Researcher: The target is the Glr3497 protein from Gloeobacterales, possibly just one domain of it: MSTSLSLKDTQRGDVRLETDLPPLAGYLRKPDHWIPVGFRPLKVEAAAGTYRLQLPEFGALGFRVAPRVALRVVEEDERLYRLHSVPLPDPGYAVDFDGLFRLDPAARAVAVFWEANFGIRIELPGFLGMFPQPVVQAAAQAAVSAMNAGVCRSLVGNICRDFRARPPGSP

The starting design is an 85-residue minibinder: SDDDEDDEDLTDEERAERKRLRKEGIKNLKKDLKVLEKKVKEQAEEEEKYAQETGEPFNSFATAEEYKLQVKINKEGLKYLEKRS

In silico complex, binder last:
């Protein structure tokens, strides 16, 4: 007999980049570049437009998981880039991730809005049944939210730093 | 004892399984606490070293404060299980 728990977390933010739209859009059209850079130091395996990685370990109350994810990037238009999870057949958990970058150009800068919707269903080990259900729920939610926030902070920081470091006048 | 009020509804197999699970939980929480307390210290040192060497904010997947929260949660969980065992 196993118990499962479904958890969701949404993270949002924005950053302003001193650039015109075309260089930034060109950068985001090359996920083979920015996905591995963004997820450093995690190892990303790229094949046929799908990016596989193992998320940082998270957990609570003596139970930890480090789920694998597979991501694809879709440009919906020059100003909207989405990341979507692709189902993997791992036992014990299922990840459902949906994220985006929305670009809002101004005179000398592009405002970049980002959003990350992380969902996971996890099969819980039996010893967690020794705790009241609300305690397990709250502890697990805190762990998921911290993991999602940390991954987003690292990803956005890394790609912004990488973009800013590129040579001027690059096509 | 007051802890035994629920035992009247359980089979011998169910009582043994609950004891096993509580013992497993205590072991898992104690093991995890040792790892987490080490991570708090190591992460705090890494955050300070990075800032000193680069002058830039440390940008990682987890912070020392986040590990401190996990320590607090596990300590409370451990107290809960030990109080009932």

How does it sit?

Modeller: Its second helix lies along the target's Gly126, Phe127 and Met130, and its Asp32 forms a salt bridge with target Arg64. In the following loop, binder Phe61 nestles among target residues including Pro41, Leu42 and Val151. The third helix reaches the target's Arg153, Leu61 and Phe131. All structures and outcomes here are computed estimates, and only experiments could confirm binding.

Researcher: The first candidate is N28K+Y80K, in the second and third helices. How does it compare?

Modeller: It is inferior by the score, so the starting design remains the parent, our best so far. Lys28 keeps asparagine's contacts with target Gly62 and Phe127. Lys80 still meets target Phe131 but loses Pro132, which the tyrosine also covered. An aromatic ring probably suits that nonpolar patch better than a flexible, charged chain.

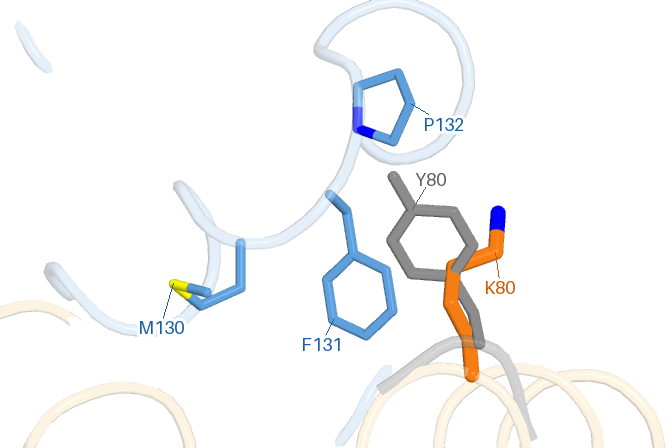
Y80K beside target Met130, Phe131 and Pro132, with the old side chain gray, the new one orange and the target's residues blue. Dashes in these pictures mark polar contacts in a single prediction; the discussion ignores those that don't recur across predictions.

Researcher: What about E66D+Y67F, in the third helix?

Modeller: The score is essentially unchanged, and the parent stays. Glu66 rests on target Ala146 and forms a salt bridge with Arg153, whereas the shorter aspartate only grazes them. Neither ring at binder position 67 engages the target steadily.

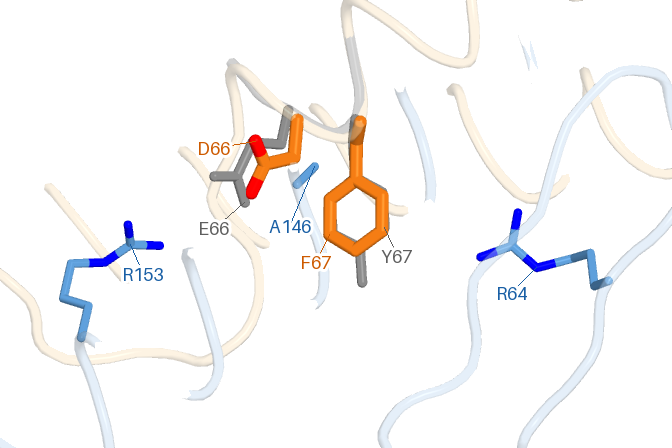
E66D+Y67F with target Arg64, Ala146 and Arg153.

Researcher: And N59L+N74D, in the loop and third helix?

Modeller: This candidate is superior by the score and becomes the parent. Asn59 only brushed the target helix around Gly157, while leucine settles against that glycine, whose lack of a side chain leaves room for a nonpolar group. Asp74 keeps asparagine's hydrogen bond to the backbone of target Leu61. Either swap could be responsible.

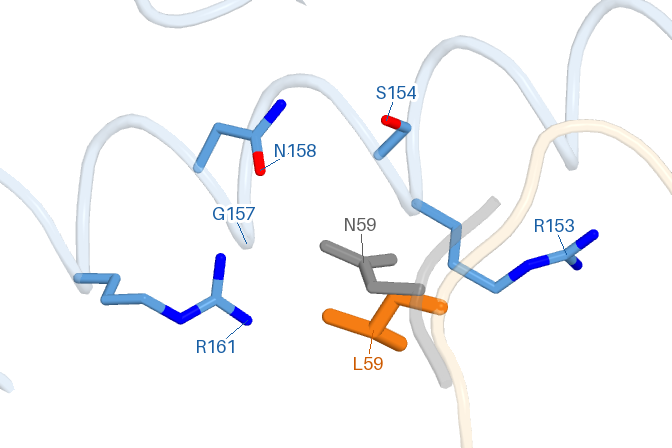
N59L near target Ser154, Gly157 and Asn158.

Researcher: How does D32E+L81N fare, in the second and third helices?

Modeller: By the score it is far inferior, and it is dropped. Glu32 keeps contact with target Gly62 but loses aspartate's salt bridge to Arg64. Leu81 covered target Met130 and Phe131, while polar asparagine reaches only Met130. Binder Arg18 and Leu21 also lose Met130, so the damage could come from either site.

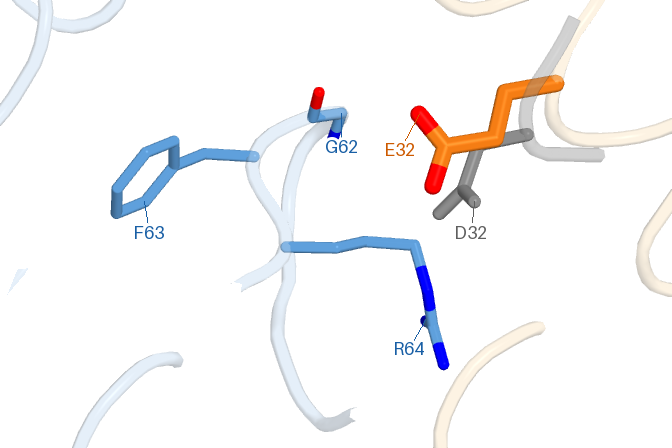
D32E alongside target Gly62, Phe63 and Arg64.

Researcher: Suppose the pair is D32E+E37D, both in the second helix?

Modeller: That ties with the parent, which we keep. Here Glu32 holds the bridge to target Arg64 and adds a hydrogen bond to the Gly62 backbone. Binder residue 37 has no lasting contact either way. Glutamate can evidently fit, which casts suspicion on L81N in the previous candidate.

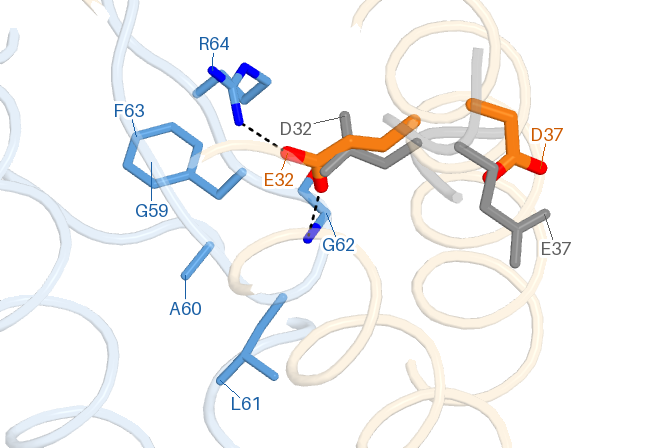
D32E+E37D with the target stretch from Gly59 to Arg64.

Researcher: And D32E+Q52K, in that same helix?

Modeller: Again the score hardly moves, and the parent stands. Glu32 makes the same bonds to target Gly62 and Arg64, while neither glutamine nor lysine at binder position 52 holds on to the target. An extra hydrogen bond need not improve a design.

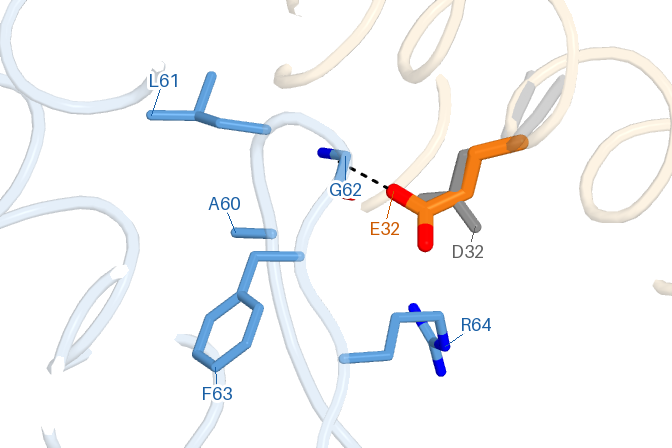
D32E against target residues Ala60 through Arg64.

Researcher: What comes of L21E+E24N, earlier in the second helix?

Modeller: It is inferior by the score and is set aside. Glu21 keeps leucine's contacts with target Gly126, Phe127 and Met130, even adding a hydrogen bond to the Phe127 backbone, but it places a charge on a greasy surface. Asn24 largely gives up glutamate's contact with that phenylalanine. Both plausibly cost something.

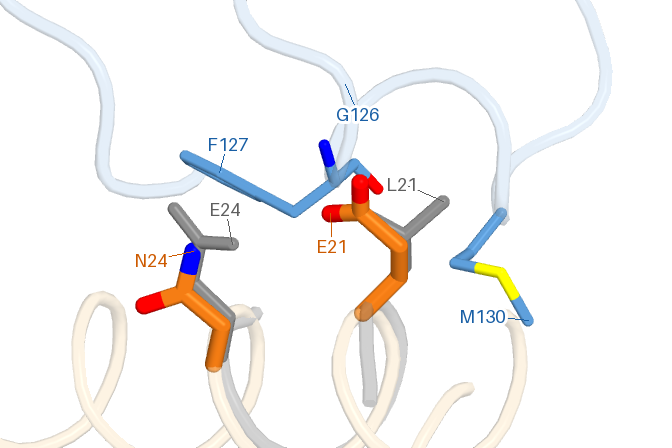
L21E+E24N facing target Gly126, Phe127 and Met130.

Researcher: Next is L59I+Y80F, in the loop and third helix.

Modeller: The score puts it level with the parent, so neither swap is kept. Ile59 extends leucine's contact with target Gly157 to Ser154 and Arg161. Phe80 covers target Phe131 and Pro132 just as tyrosine does, suggesting that the hydroxyl is dispensable.

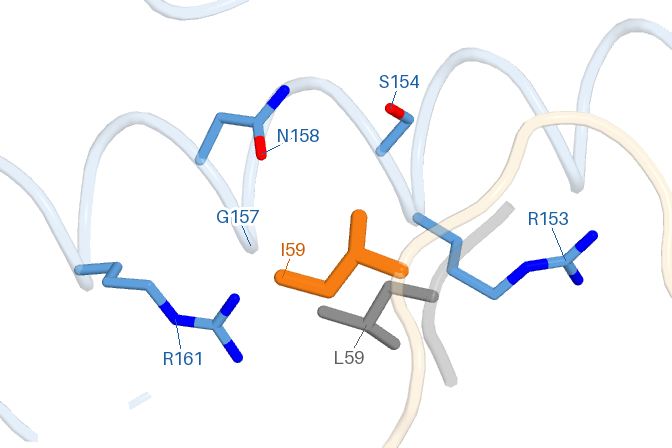
L59I beside target Ser154, Gly157 and Arg161.

Researcher: What about E5D+L29D, in the first and second helices?

Modeller: There is no real difference by the score, and the parent carries on. Binder residue 5 makes no stable contact in either form. Leu29 leaned on target Leu61 and Gly62, which aspartate only skims, while binder Leu36 gains contact with target Arg64. Leucine's packing at 29 seems inessential.

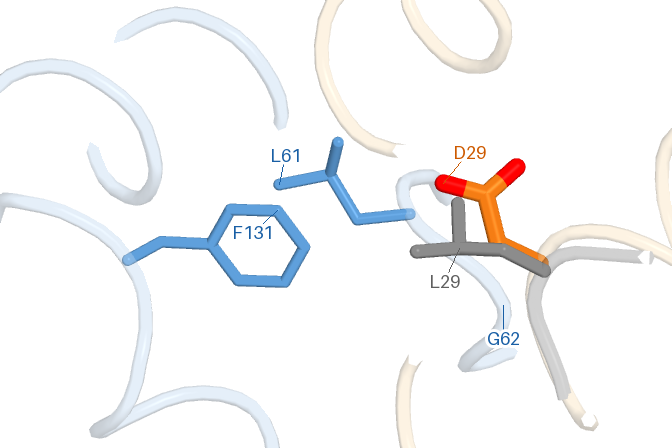
L29D near target Leu61, Gly62 and Phe131.

Researcher: And L29W+L59F, in the second helix and loop?

Modeller: That pair is far inferior by the score and is discarded. The leucines sat against target Leu61, Gly62 and Gly157, but with the aromatic replacements the binder has no reliably predicted placement. Crowding is possible, though there are no trustworthy contacts to show it.

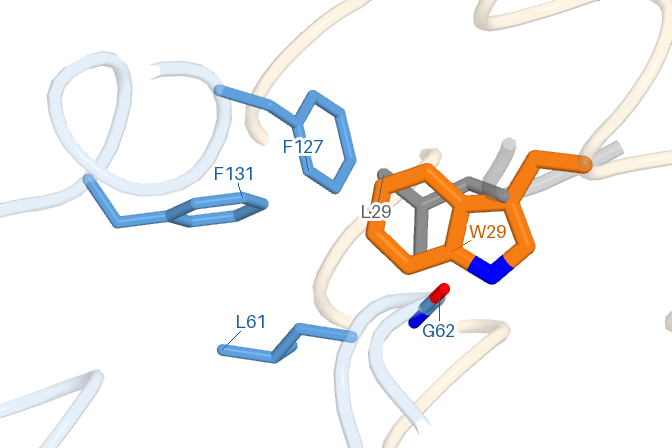
L29W with target Leu61, Gly62, Phe127 and Phe131.

Researcher: How does D74F+Y80F do, in the third helix?

Modeller: The parent stays, as this candidate is far inferior by the score. Phe74 touches target Ala60 and Leu61 but cannot make aspartate's hydrogen bond to the Leu61 backbone, and binder Ile73 loses that leucine too. Phe80 keeps tyrosine's contacts and was tolerated earlier, so D74F is the likely cause.

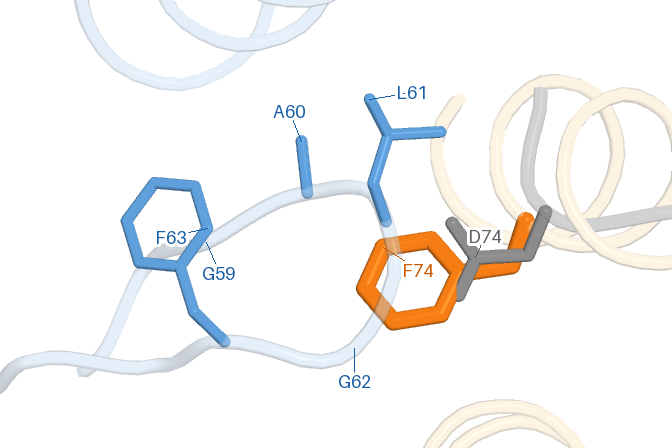
D74F beside target residues Gly59 through Phe63.

Researcher: Then L29V+Q70I, in the second and third helices?

Modeller: By the score it is superior, making it the new parent. The smaller Val29 keeps target Leu61 and releases Gly62. Ile70 trades glutamine's hydrogen bond with target Arg64 for packing against Ala60 and Ala143, and binder Ile73 gains target Ala139. Covering these alanines with nonpolar side chains may help, though neither swap is isolated.

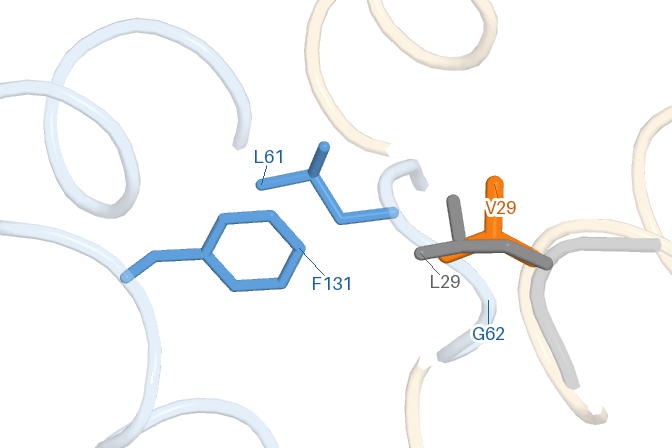
L29V next to target Leu61, Gly62 and Phe131.

Researcher: What happens with G25D+E66I, in the same two helices?

Modeller: The result is far inferior by the score, so we keep the parent. Gly25 scarcely met target Phe127. Aspartate presses against it and Met130, while binder Leu21, Glu24 and Asn28 all lose Phe127. Ile66 retains target Ala146 but forfeits the Arg153 salt bridge. Since weakening that bridge was tolerated with aspartate at 66, I suspect the new side chain at 25, without clearing isoleucine.

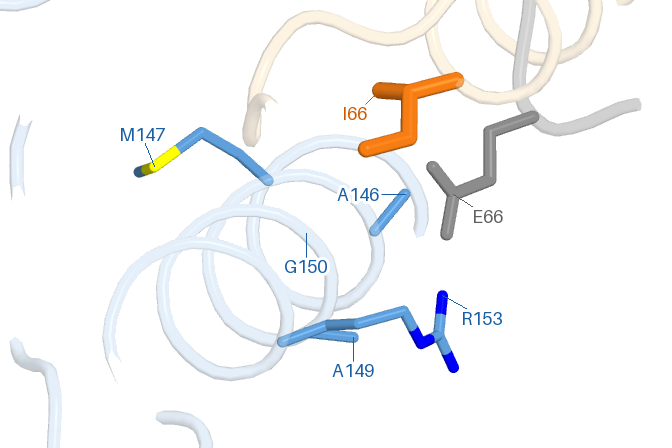
E66I near target Ala146, Gly150 and Arg153.

Researcher: And V29R+L69Y, also in those helices?

Modeller: It is far inferior by the score and goes no further. Valine simply touched target Leu61, whereas arginine hydrogen-bonds to its backbone and reaches Gly62 and Phe127. Tyr69 rests on target Ala142, which leucine only brushed. Meanwhile binder Leu21 loses target Gly126 and Phe127, so the added bulk may displace the second helix.

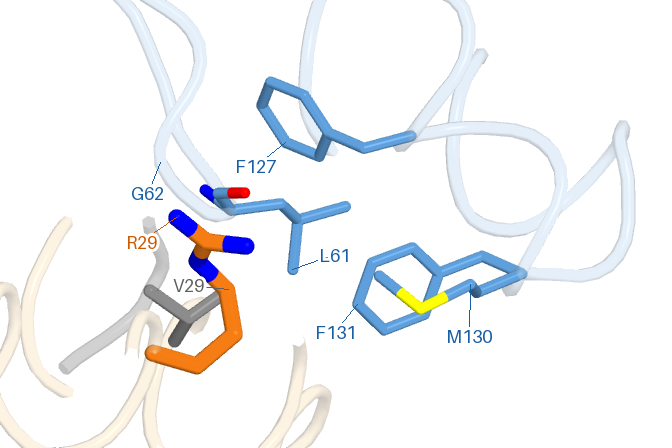
V29R among target Leu61, Gly62, Phe127 and Phe131.

Researcher: What of L21I+Y50M, both in the second helix?

Modeller: The score marks it as far inferior, leaving the parent in place. Ile21 keeps target Phe127 and Met130 but loses Gly126. Tyr50 grazed target Arg161, while methionine makes no sustained contact, and the salt bridge from binder Glu56 to that arginine disappears. Isoleucine's branching may fit poorly, or the tyrosine may support the nearby loop.

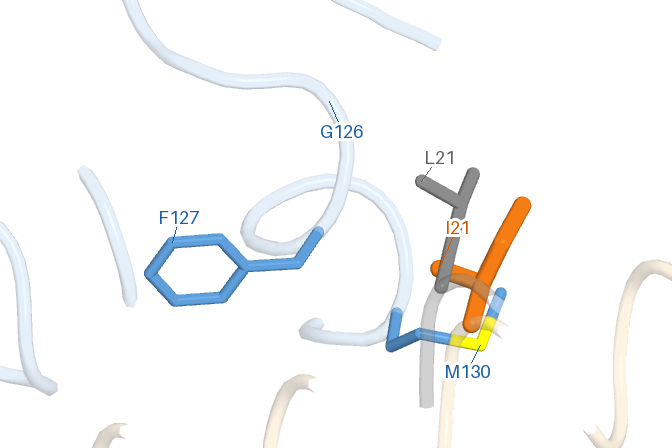
L21I against target Gly126, Phe127 and Met130.

Researcher: How about D32E+F58L, in the second helix and loop?

Modeller: This one is superior by the score and takes over as parent. Glu32 preserves aspartate's contacts with target Gly62 and Arg64, adds Ala60, and hydrogen-bonds to the backbone of Leu61 and Gly62. Binder residue 58 has no persistent contact before or after. Candidates with D32E brought no gain earlier, so the benefit may depend on the changed parent or an indirect effect of Leu58.

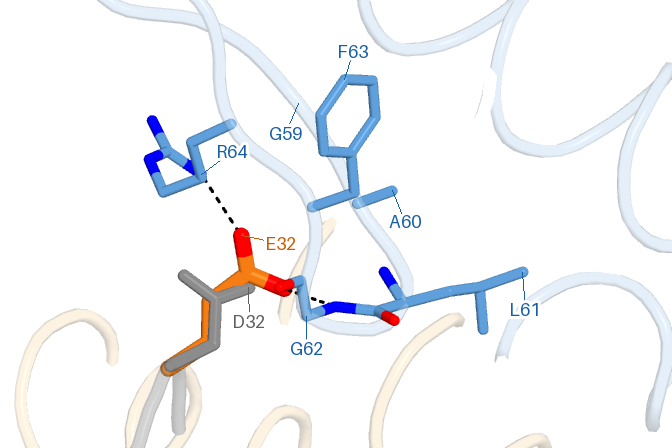
D32E along the target segment from Gly59 to Arg64.

Researcher: And L36Q+L69F, in the second and third helices?

Modeller: It comes out inferior by the score and is not adopted. Gln36, like leucine, just skims target Arg64, while Phe69 makes firmer contact with target Ala142. However, binder Glu32 loses its hydrogen bond to target Leu61, binder Pro57 loses its backbone bond to target Arg161, and binder Lys39 comes near the like-charged target Arg64. Those changes may outweigh the added packing.

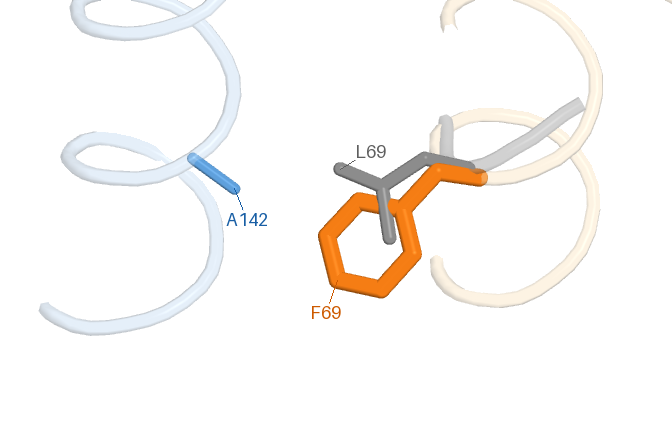
L69F beside target Ala142.

Researcher: Which design is best overall?

Modeller: The one carrying L29V+D32E+F58L+N59L+Q70I+N74D. It is far superior to the start by the score, with a confidently predicted interface: SDDDEDDEDLTDEERAERKRLRKEGIKNVKKELKVLEKKVKEQAEEEEKYAQETGEPLLSFATAEEYKLIVKIDKEGLKYLEKRS

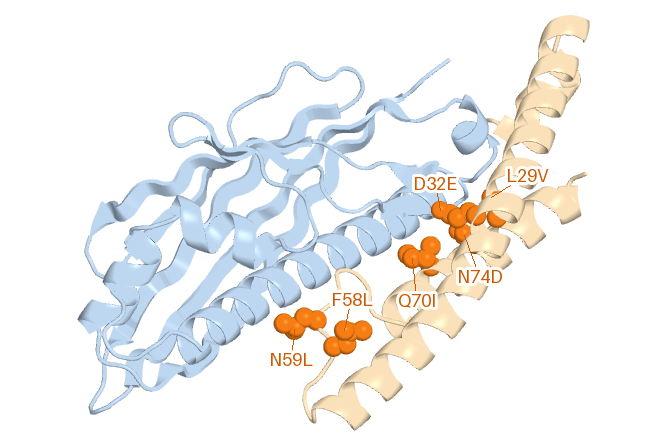
The whole final complex, with the target pale blue, the binder pale orange and side chains that differ from the start as orange spheres.

Researcher: So what does this target want from a binder?

Modeller: The predictions favor nonpolar cover for the target's Phe127, Met130, Phe131 and Pro132, supplied by binder Leu21, Leu81 and an aromatic ring at 80. Around target Leu61, Gly62 and Arg64, they favor an acid at binder position 32, a small hydrogen-bonding residue at 74 and a compact one at 29. Aliphatic side chains at binder positions 59, 70 and 73 suit the target's glycine and alanine surfaces. Binder Phe61 stays in its pocket, though no swap tests it, and binder Glu56 and Glu66 pair with target Arg161 and Arg153.

The predictions argue against bulk at binder positions 29, 69 and 74, replacing Gly25 with aspartate, and polar replacements at 21, 80 and 81. Because the swaps come in pairs, each of these preferences remains an inference.